Researcher: The target is a family IA HAD hydrolase from Eubacteriales.

Target sequence: MTIKGIIWDADGTLLDSMEIWDHAPDHYLETLGIEPEPNLGEILFEMSLEQGAKYLIDRYHLPVGVADVLEGIHCQIETFYRREVTLKPGAKELLAEFKQKGYPMILATSGDKDCIRQACERLEIRQYFTELLFCSEVGAGKDRPDIYLEAARKMNCRPDEALVVEDALHAIETAKKAGFSTVAVYDKANKEQEKIRETADIYLKSFNEQLAEMITGRM

Starting minibinder: MSEEKKKALEFLRKFVEKYKEILGGVADYLLALIDSGEDITDSQISMAEFIVKQAQFKARRRS

Predicted complex (target, then binder):
Amino acid sequence: MTIKGIIWDADGTLLDSMEIWDHAPDHYLETLGIEPEPNLGEILFEMSLEQGAKYLIDRYHLPVGVADVLEGIHCQIETFYRREVTLKPGAKELLAEFKQKGYPMILATSGDKDCIRQACERLEIRQYFTELLFCSEVGAGKDRPDIYLEAARKMNCRPDEALVVEDALHAIETAKKAGFSTVAVYDKANKEQEKIRETADIYLKSFNEQLAEMITGRM
Amino acid sequence: MSEEKKKALEFLRKFVEKYKEILGGVADYLLALIDSGEDITDSQISMAEFIVKQAQFKARRRS
């Protein structure tokens, strides 16, 4: 089967971004001049977001409410995307190679529209994508195929002519069920690596592998 | 309201319901905000989307 277009996930795939979601509370406390306790992410993991915010308020004697804490954490995540997030090693080079080979490419993301746009501009990868598609605008998450089907349609590809590059098991399963060829990319945030490797058509530990030759040579 | 805003609110509602346990009492606050309809601001939508994204990430780590 010939691949004619490539659909890229952002967080955990192109962007080395998944750890901010564990450490944003630490960063929030640090902006307040407070040293976070060790393993704060593990402590908060078992709590609801409301319980976690209340924990921070009580533990660190914060003179604010739950909504203020959640907004403060939000600001840290926004700042990370705007100023700090980096690409996974080899990602930019691979995007450039696919662009040079004439593949249309679309970013398909559950990420925040403004954050993802700002990150792509700063990292100088916006130019590789015909379009950026957001789950919030499509109206469906990646447990449904809608965003991948829309990306394929915009590239004039059938699902069996498009490649979906993802890191998360549920997204890979969705894309595979919808008829797409799938590439899984390792991200340490995903604990089900054996199942991901068994499910995806291609599994990459890093982009330093020669994906473009693998796709061209196999197709 | 715009079709784009209407889709965003419908999407948010679905995810707030899906992650209600992880959100805790914040879920009720977000649903009230979504149900205010035309009064919700773009800034409030962005904040709600980020709160839901935090819940999605936490759910992903619990699996």

Modeller: Every structure and effect on binding here is computed, with nothing measured.

Researcher: In the first round, does the binder edit K53Q leave binding intact?

Modeller: Yes, predicted binding is essentially untouched. In helix 3, binder K53 forms a salt bridge with target D11, hydrogen-bonds to S110 and rests against W21. Glutamine keeps only the W21 contact, so the two polar links appear dispensable here. The starting design remains the current lead.

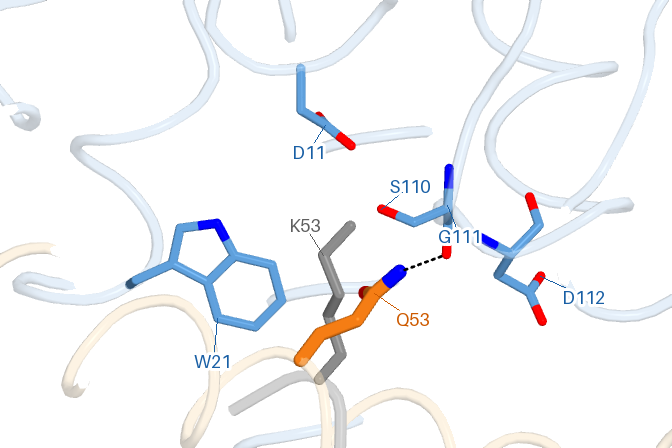
Binder edit K53Q, with the old side chain gray, the new one orange, and target residues including D11, W21 and S110 blue. Here and below, any dashes link polar atoms that lie close in one sampled model; the discussion ignores those that don't recur across predictions.

Researcher: Weaker or stronger: the binder with F57Y?

Modeller: Neither, by prediction. Both rings lie against target M18, W21 and D22 from helix 3, and tyrosine adds a hydrogen bond to D22. That bond may only repay the cost of taking a hydroxyl out of water. The edit is not kept.

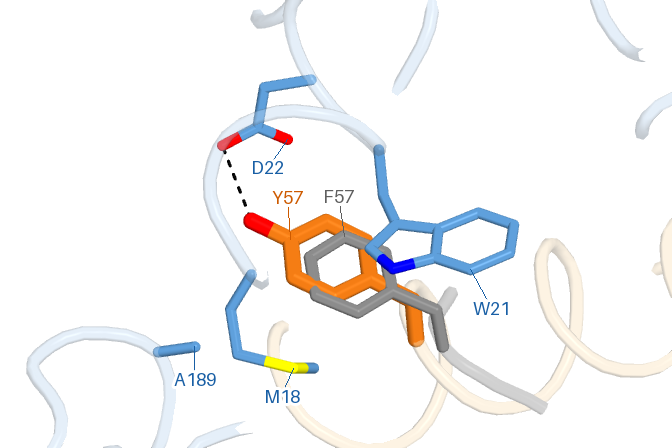
F57Y beside target M18, W21, D22 and A189.

Researcher: Is I22P together with F57Y harmful or helpful to the complex?

Modeller: Roughly neutral, as modelled. Binder position 22, in helix 1, bonds to target L49 backbone to backbone, and proline preserves that link. The tyrosine again bonds to target D22, while binder K18 and K53 lose their salt bridges to target D143 and D11. Neither edit carries forward.

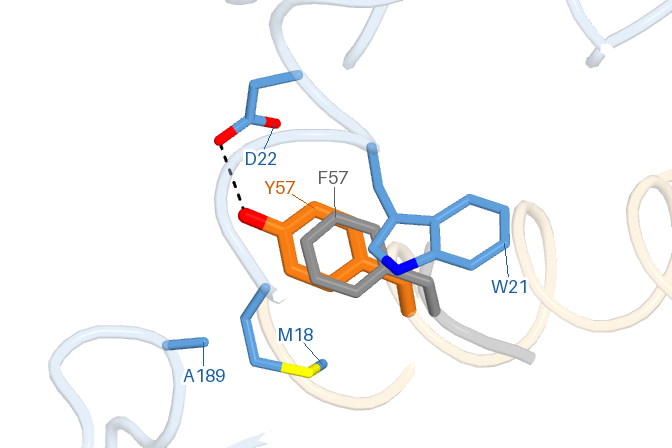
F57Y with target M18, W21 and D22.

Researcher: Does binding survive the charge reversal E4K?

Modeller: Yes, it is expected to stay about the same. Binder E4, in helix 1, pairs with target K113 but sits near the negative E137. Lysine pairs with E137 and sits near the positive K113. Each brings both attraction and repulsion, which plausibly explains the tie. E4 stays.

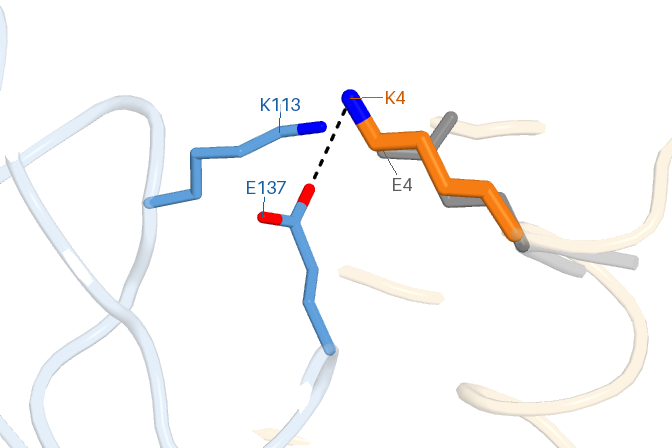
E4K with target K113 and E137.

Researcher: Is the binder weaker or stronger with F11S and F57Y?

Modeller: Neither, in the prediction. Binder F11, in helix 1, covers target C135, S136, G139 and A140, whereas serine finds no lasting contact. The tyrosine adds its bond to target D22. The contacts don't explain why losing the ring costs so little. The current lead is unchanged.

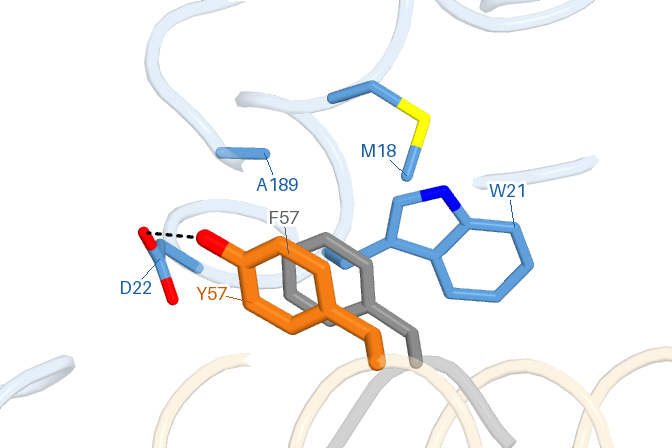
F57Y near target W21, D22 and A189.

Researcher: Does E49Q harm or help the complex?

Modeller: Neither; the computed effect is roughly neutral. Binder E49, in helix 3, sits near the like-charged target D112. Glutamine removes that repulsion but only grazes D112 and S136, and binder R60 loses its salt bridge to target D167. Removing the charge seems insufficient, and the edit is dropped.

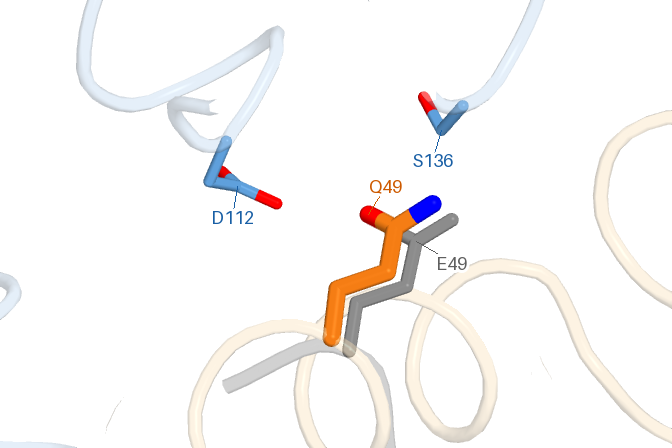
E49Q beside target D112 and S136.

Researcher: Do L23W and R60H leave binding intact?

Modeller: No, they severely impair predicted binding. Binder L23, in helix 1, lightly brushes target S48, L49 and E50, while R60, in helix 3, pairs with target D167 and hydrogen-bonds to N190. The edited binder cannot be placed reliably, so its contacts are unknown. Tryptophan may be too bulky, or the shorter, mostly neutral histidine a poor substitute for arginine, but the two cannot be separated. Both are discarded.

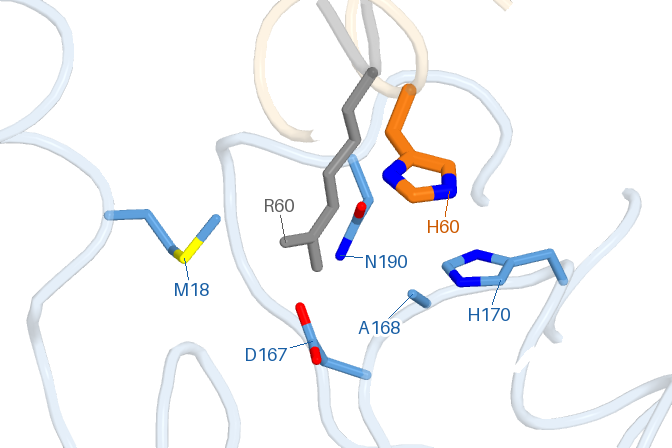
R60H with target D167, H170 and N190.

Researcher: Weaker or stronger with F50H and Q56E?

Modeller: Much stronger, by prediction. Both sit in helix 3. Binder F50 nestles among target W21, H74, I77, D112 and C115. Histidine stays against H74, I77 and D112 and adds a hydrogen bond to H74, so a polar ring may suit this partly polar pocket. Binder position 56 has no steady partner before or after.

Elsewhere, binder L23 gains contact with target L49 and a backbone bond to E50, and binder R60 switches from target D167 to D143. The histidine offers the more visible explanation, but neither edit is tested alone. Both enter the current lead.

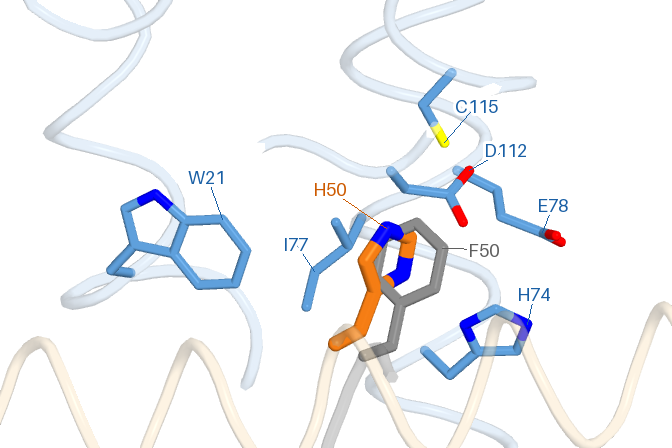
F50H among target W21, H74, I77 and D112.

Researcher: Is E49I harmful or helpful on that background?

Modeller: Helpful, as modelled. Isoleucine replaces the repulsion from target D112 with direct packing against it, and binder A8 gains a backbone bond to target S136. Since glutamine also removes the charge without benefit, the branched, nonpolar side chain probably matters, although that comparison uses an earlier lead. E49I joins the current lead.

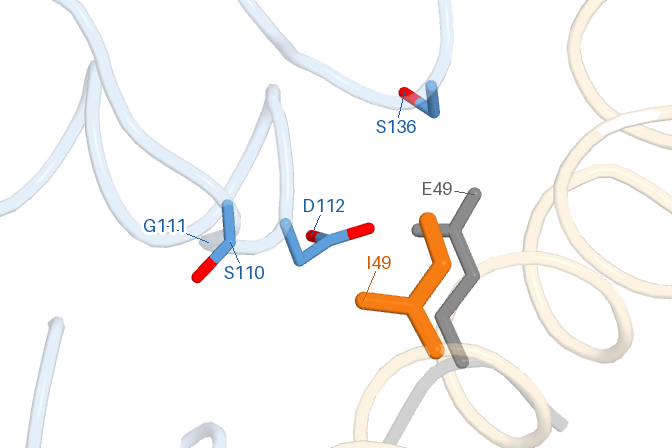
E49I beside target G111, D112 and S136.

Researcher: Does binding hold up with G24K and H50N?

Modeller: Yes, with essentially no predicted change. In a binder loop, lysine leans on target S48, which glycine hardly reaches. Asparagine keeps the hydrogen bond to target H74 and the contact with I77 but gives up the ring's other packing. That hints that the bond matters more than the ring, unless the lysine compensates. Neither is kept.

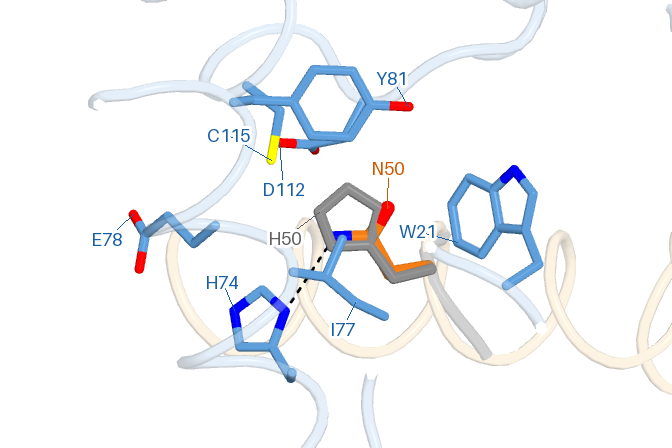
H50N among target W21, H74, I77 and D112.

Researcher: Do K14E and F15Q make the binder weaker or stronger?

Modeller: Stronger, in the prediction. In helix 1, binder K14 hydrogen-bonds to the backbone of target G139. Glutamate bonds to the G141 backbone instead and forms a salt bridge with target R144. Glutamine at binder position 15 loosens the contact that phenylalanine makes with G141. Matching the arginine's charge is a plausible cause, though the gain belongs to the pair. Both pass into the current lead.

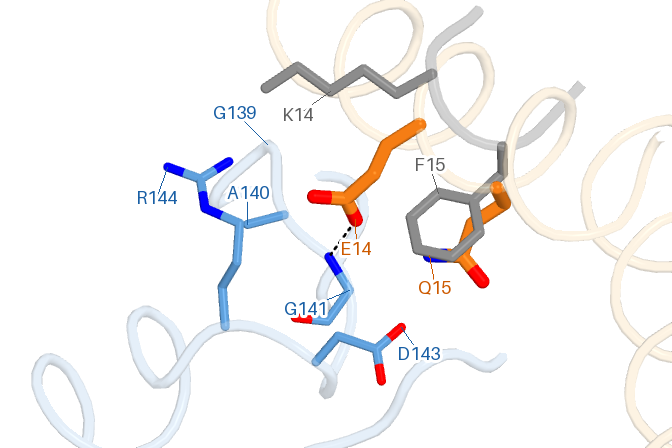
K14E and F15Q with target G139, G141 and R144.

Researcher: Is E21L harmful or helpful?

Modeller: Neither, as computed. Binder position 21, in helix 1, only skims target S48 with either side chain, so leucine seems to have little surface to bury. It is not adopted.

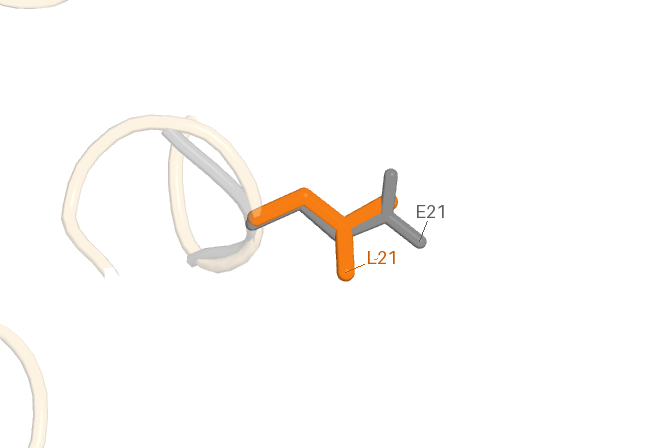
E21L, with no target residue near enough to draw.

Researcher: And does E21M leave binding intact?

Modeller: Yes, predicted binding hardly moves. Methionine is more flexible than leucine but makes the same glancing contact with target S48, suggesting a tolerant position at the rim. E21 stays.

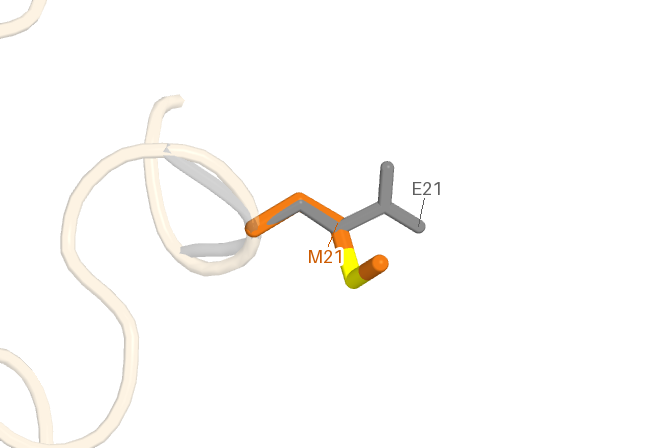
E21M, with no target residue within drawing range.

Researcher: Weaker or stronger: the binder with F11S and F57R?

Modeller: Weaker, by prediction. Binder F11 now spans target C135, S136 and G139 through G141, of which serine retains only G139. Nearby, binder K7 loses its hold on target V138 and G139. Arginine at binder position 57 gains a salt bridge to target D22 and still meets W21, but abandons M18 and A189.

F11S is tolerated alongside tyrosine in the earlier round, so losing the ring at 57, or both rings together, may be the trouble. The lead has changed since then, however, so F11 could also matter more now. Both edits are dropped.

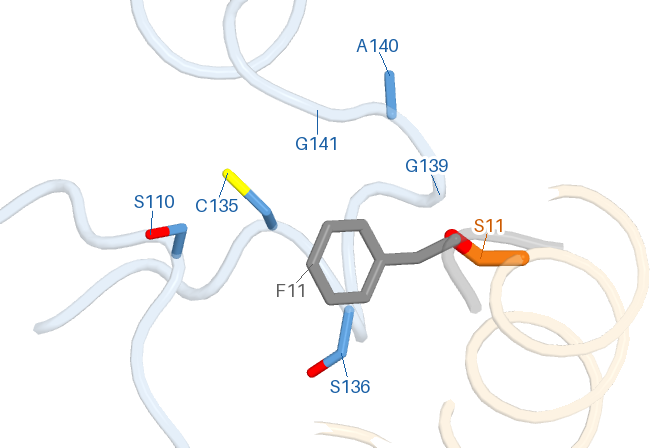
F11S beside target C135, S136, G139, A140 and G141.

Researcher: Does V26E hurt or help the complex?

Modeller: It is modelled as roughly neutral. Binder V26, in helix 2, touches target L49, E50 and L70. Glutamate keeps L49 and bonds to the E50 backbone, while binder I22, L23 and G25 lose their backbone bonds to that stretch. New packing, including binder I51 against target L49, may offset this. Valine stays.

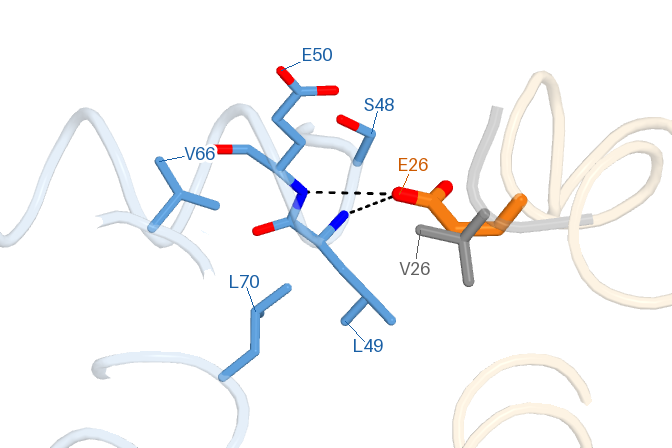
V26E near target L49, E50 and L70.

Researcher: Is binding preserved with Y29F and R62K?

Modeller: Yes, it is expected to be much the same. In helix 2, either ring at binder position 29 lies against target A67 and L70, so the hydroxyl looks unnecessary. At the end of helix 3, lysine keeps arginine's packing against target F45 but loses its bonds to the F45 and M47 backbones, apparently at little cost. The current lead stands.

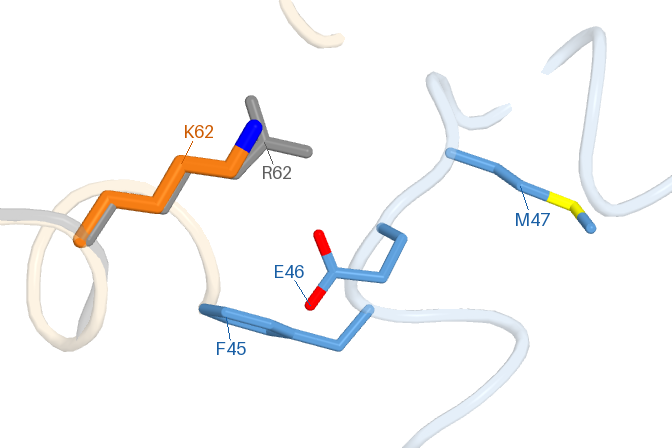
R62K beside target F45, E46 and M47.

Researcher: Weaker or stronger with E10Q and Q54N?

Modeller: Neither, as computed. In helix 1, binder Q10 turns a faint contact with target G139 into packing and a hydrogen bond to its backbone. In helix 3, the shorter N54 keeps target W21 and L49 but no longer reaches I77. The effects may cancel or both be small. Neither edit is retained.

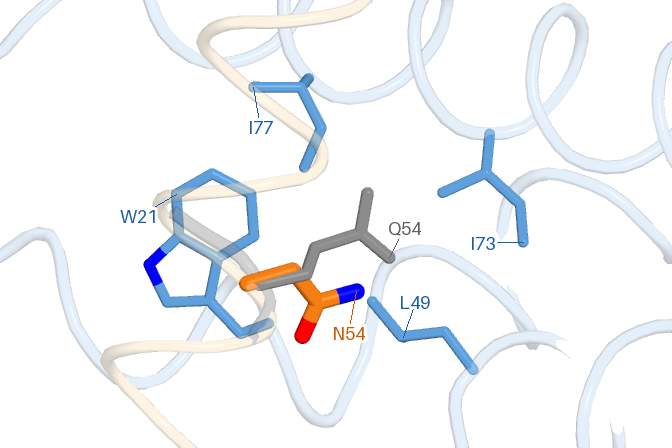
Q54N among target W21, L49 and I77.

Researcher: Are Q54K and E56L harmful or helpful?

Modeller: Harmful, in the prediction. Lysine keeps target W21 and L49, adding a bond to the W21 backbone and a salt bridge with D22, but loses I77. Binder H50 also loses its packing against target H74. At binder position 56, glutamate grazes target S110 and H170, and leucine only H170. Placing a charge among nonpolar residues may cost more than the new bonds return, though the leucine could share the blame. Both are discarded.

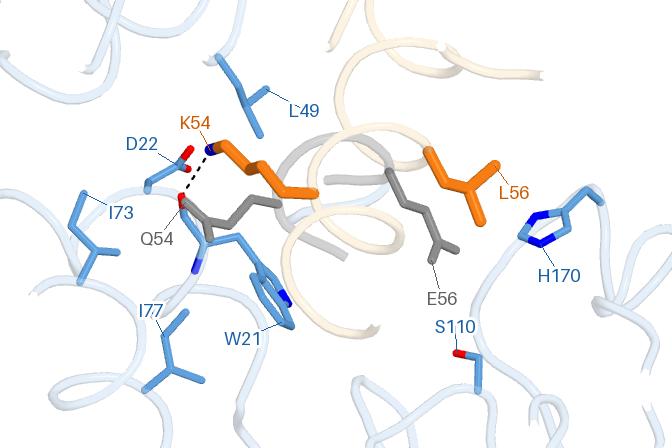
Q54K and E56L with target W21, D22, L49, I77 and H170.

Researcher: Which design ranks best overall?

Modeller: The one carrying K14E, F15Q, E49I, F50H and Q56E. It is predicted to bind far better than the start, with a confidently modelled interface.

Its sequence: MSEEKKKALEFLREQVEKYKEILGGVADYLLALIDSGEDITDSQISMAIHIVKQAEFKARRRS

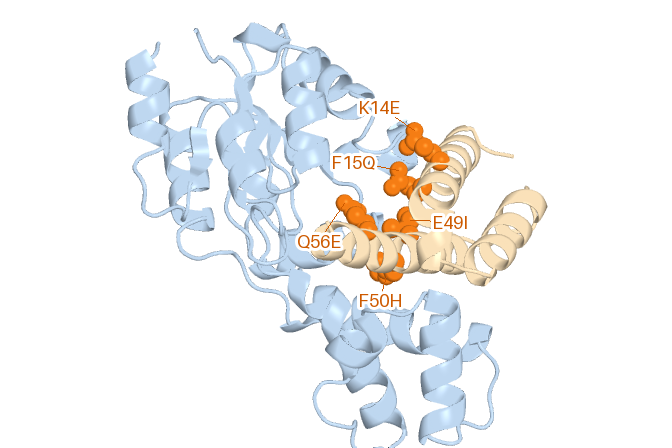
The whole final complex, with the target pale blue, the binder pale orange and side chains that differ from the start as orange spheres.

Researcher: What does this target want from a binder?

Modeller: The predictions favor an interface centred on helix 3: nonpolar isoleucine at 49 against target D112, a hydrogen-bonding side chain at 50 for target H74, a neutral amide at 54 beside target W21 and L49, and an aromatic ring at 57 over target M18 and W21. In helix 1, they favor glutamate at 14 facing target R144, with binder F11 covering the neighbouring loop. The best design also holds target L49 and E50 through backbone bonds from binder positions 22, 23 and 25. Of these side-chain preferences, only the one at 49 rests on an isolated improvement.

They disfavor tryptophan at 23 combined with histidine at 60, removing both rings at 11 and 57, and lysine at 54 combined with leucine at 56. An extra hydrogen bond or salt bridge does not reliably improve predicted binding, particularly when packing is given up to make it.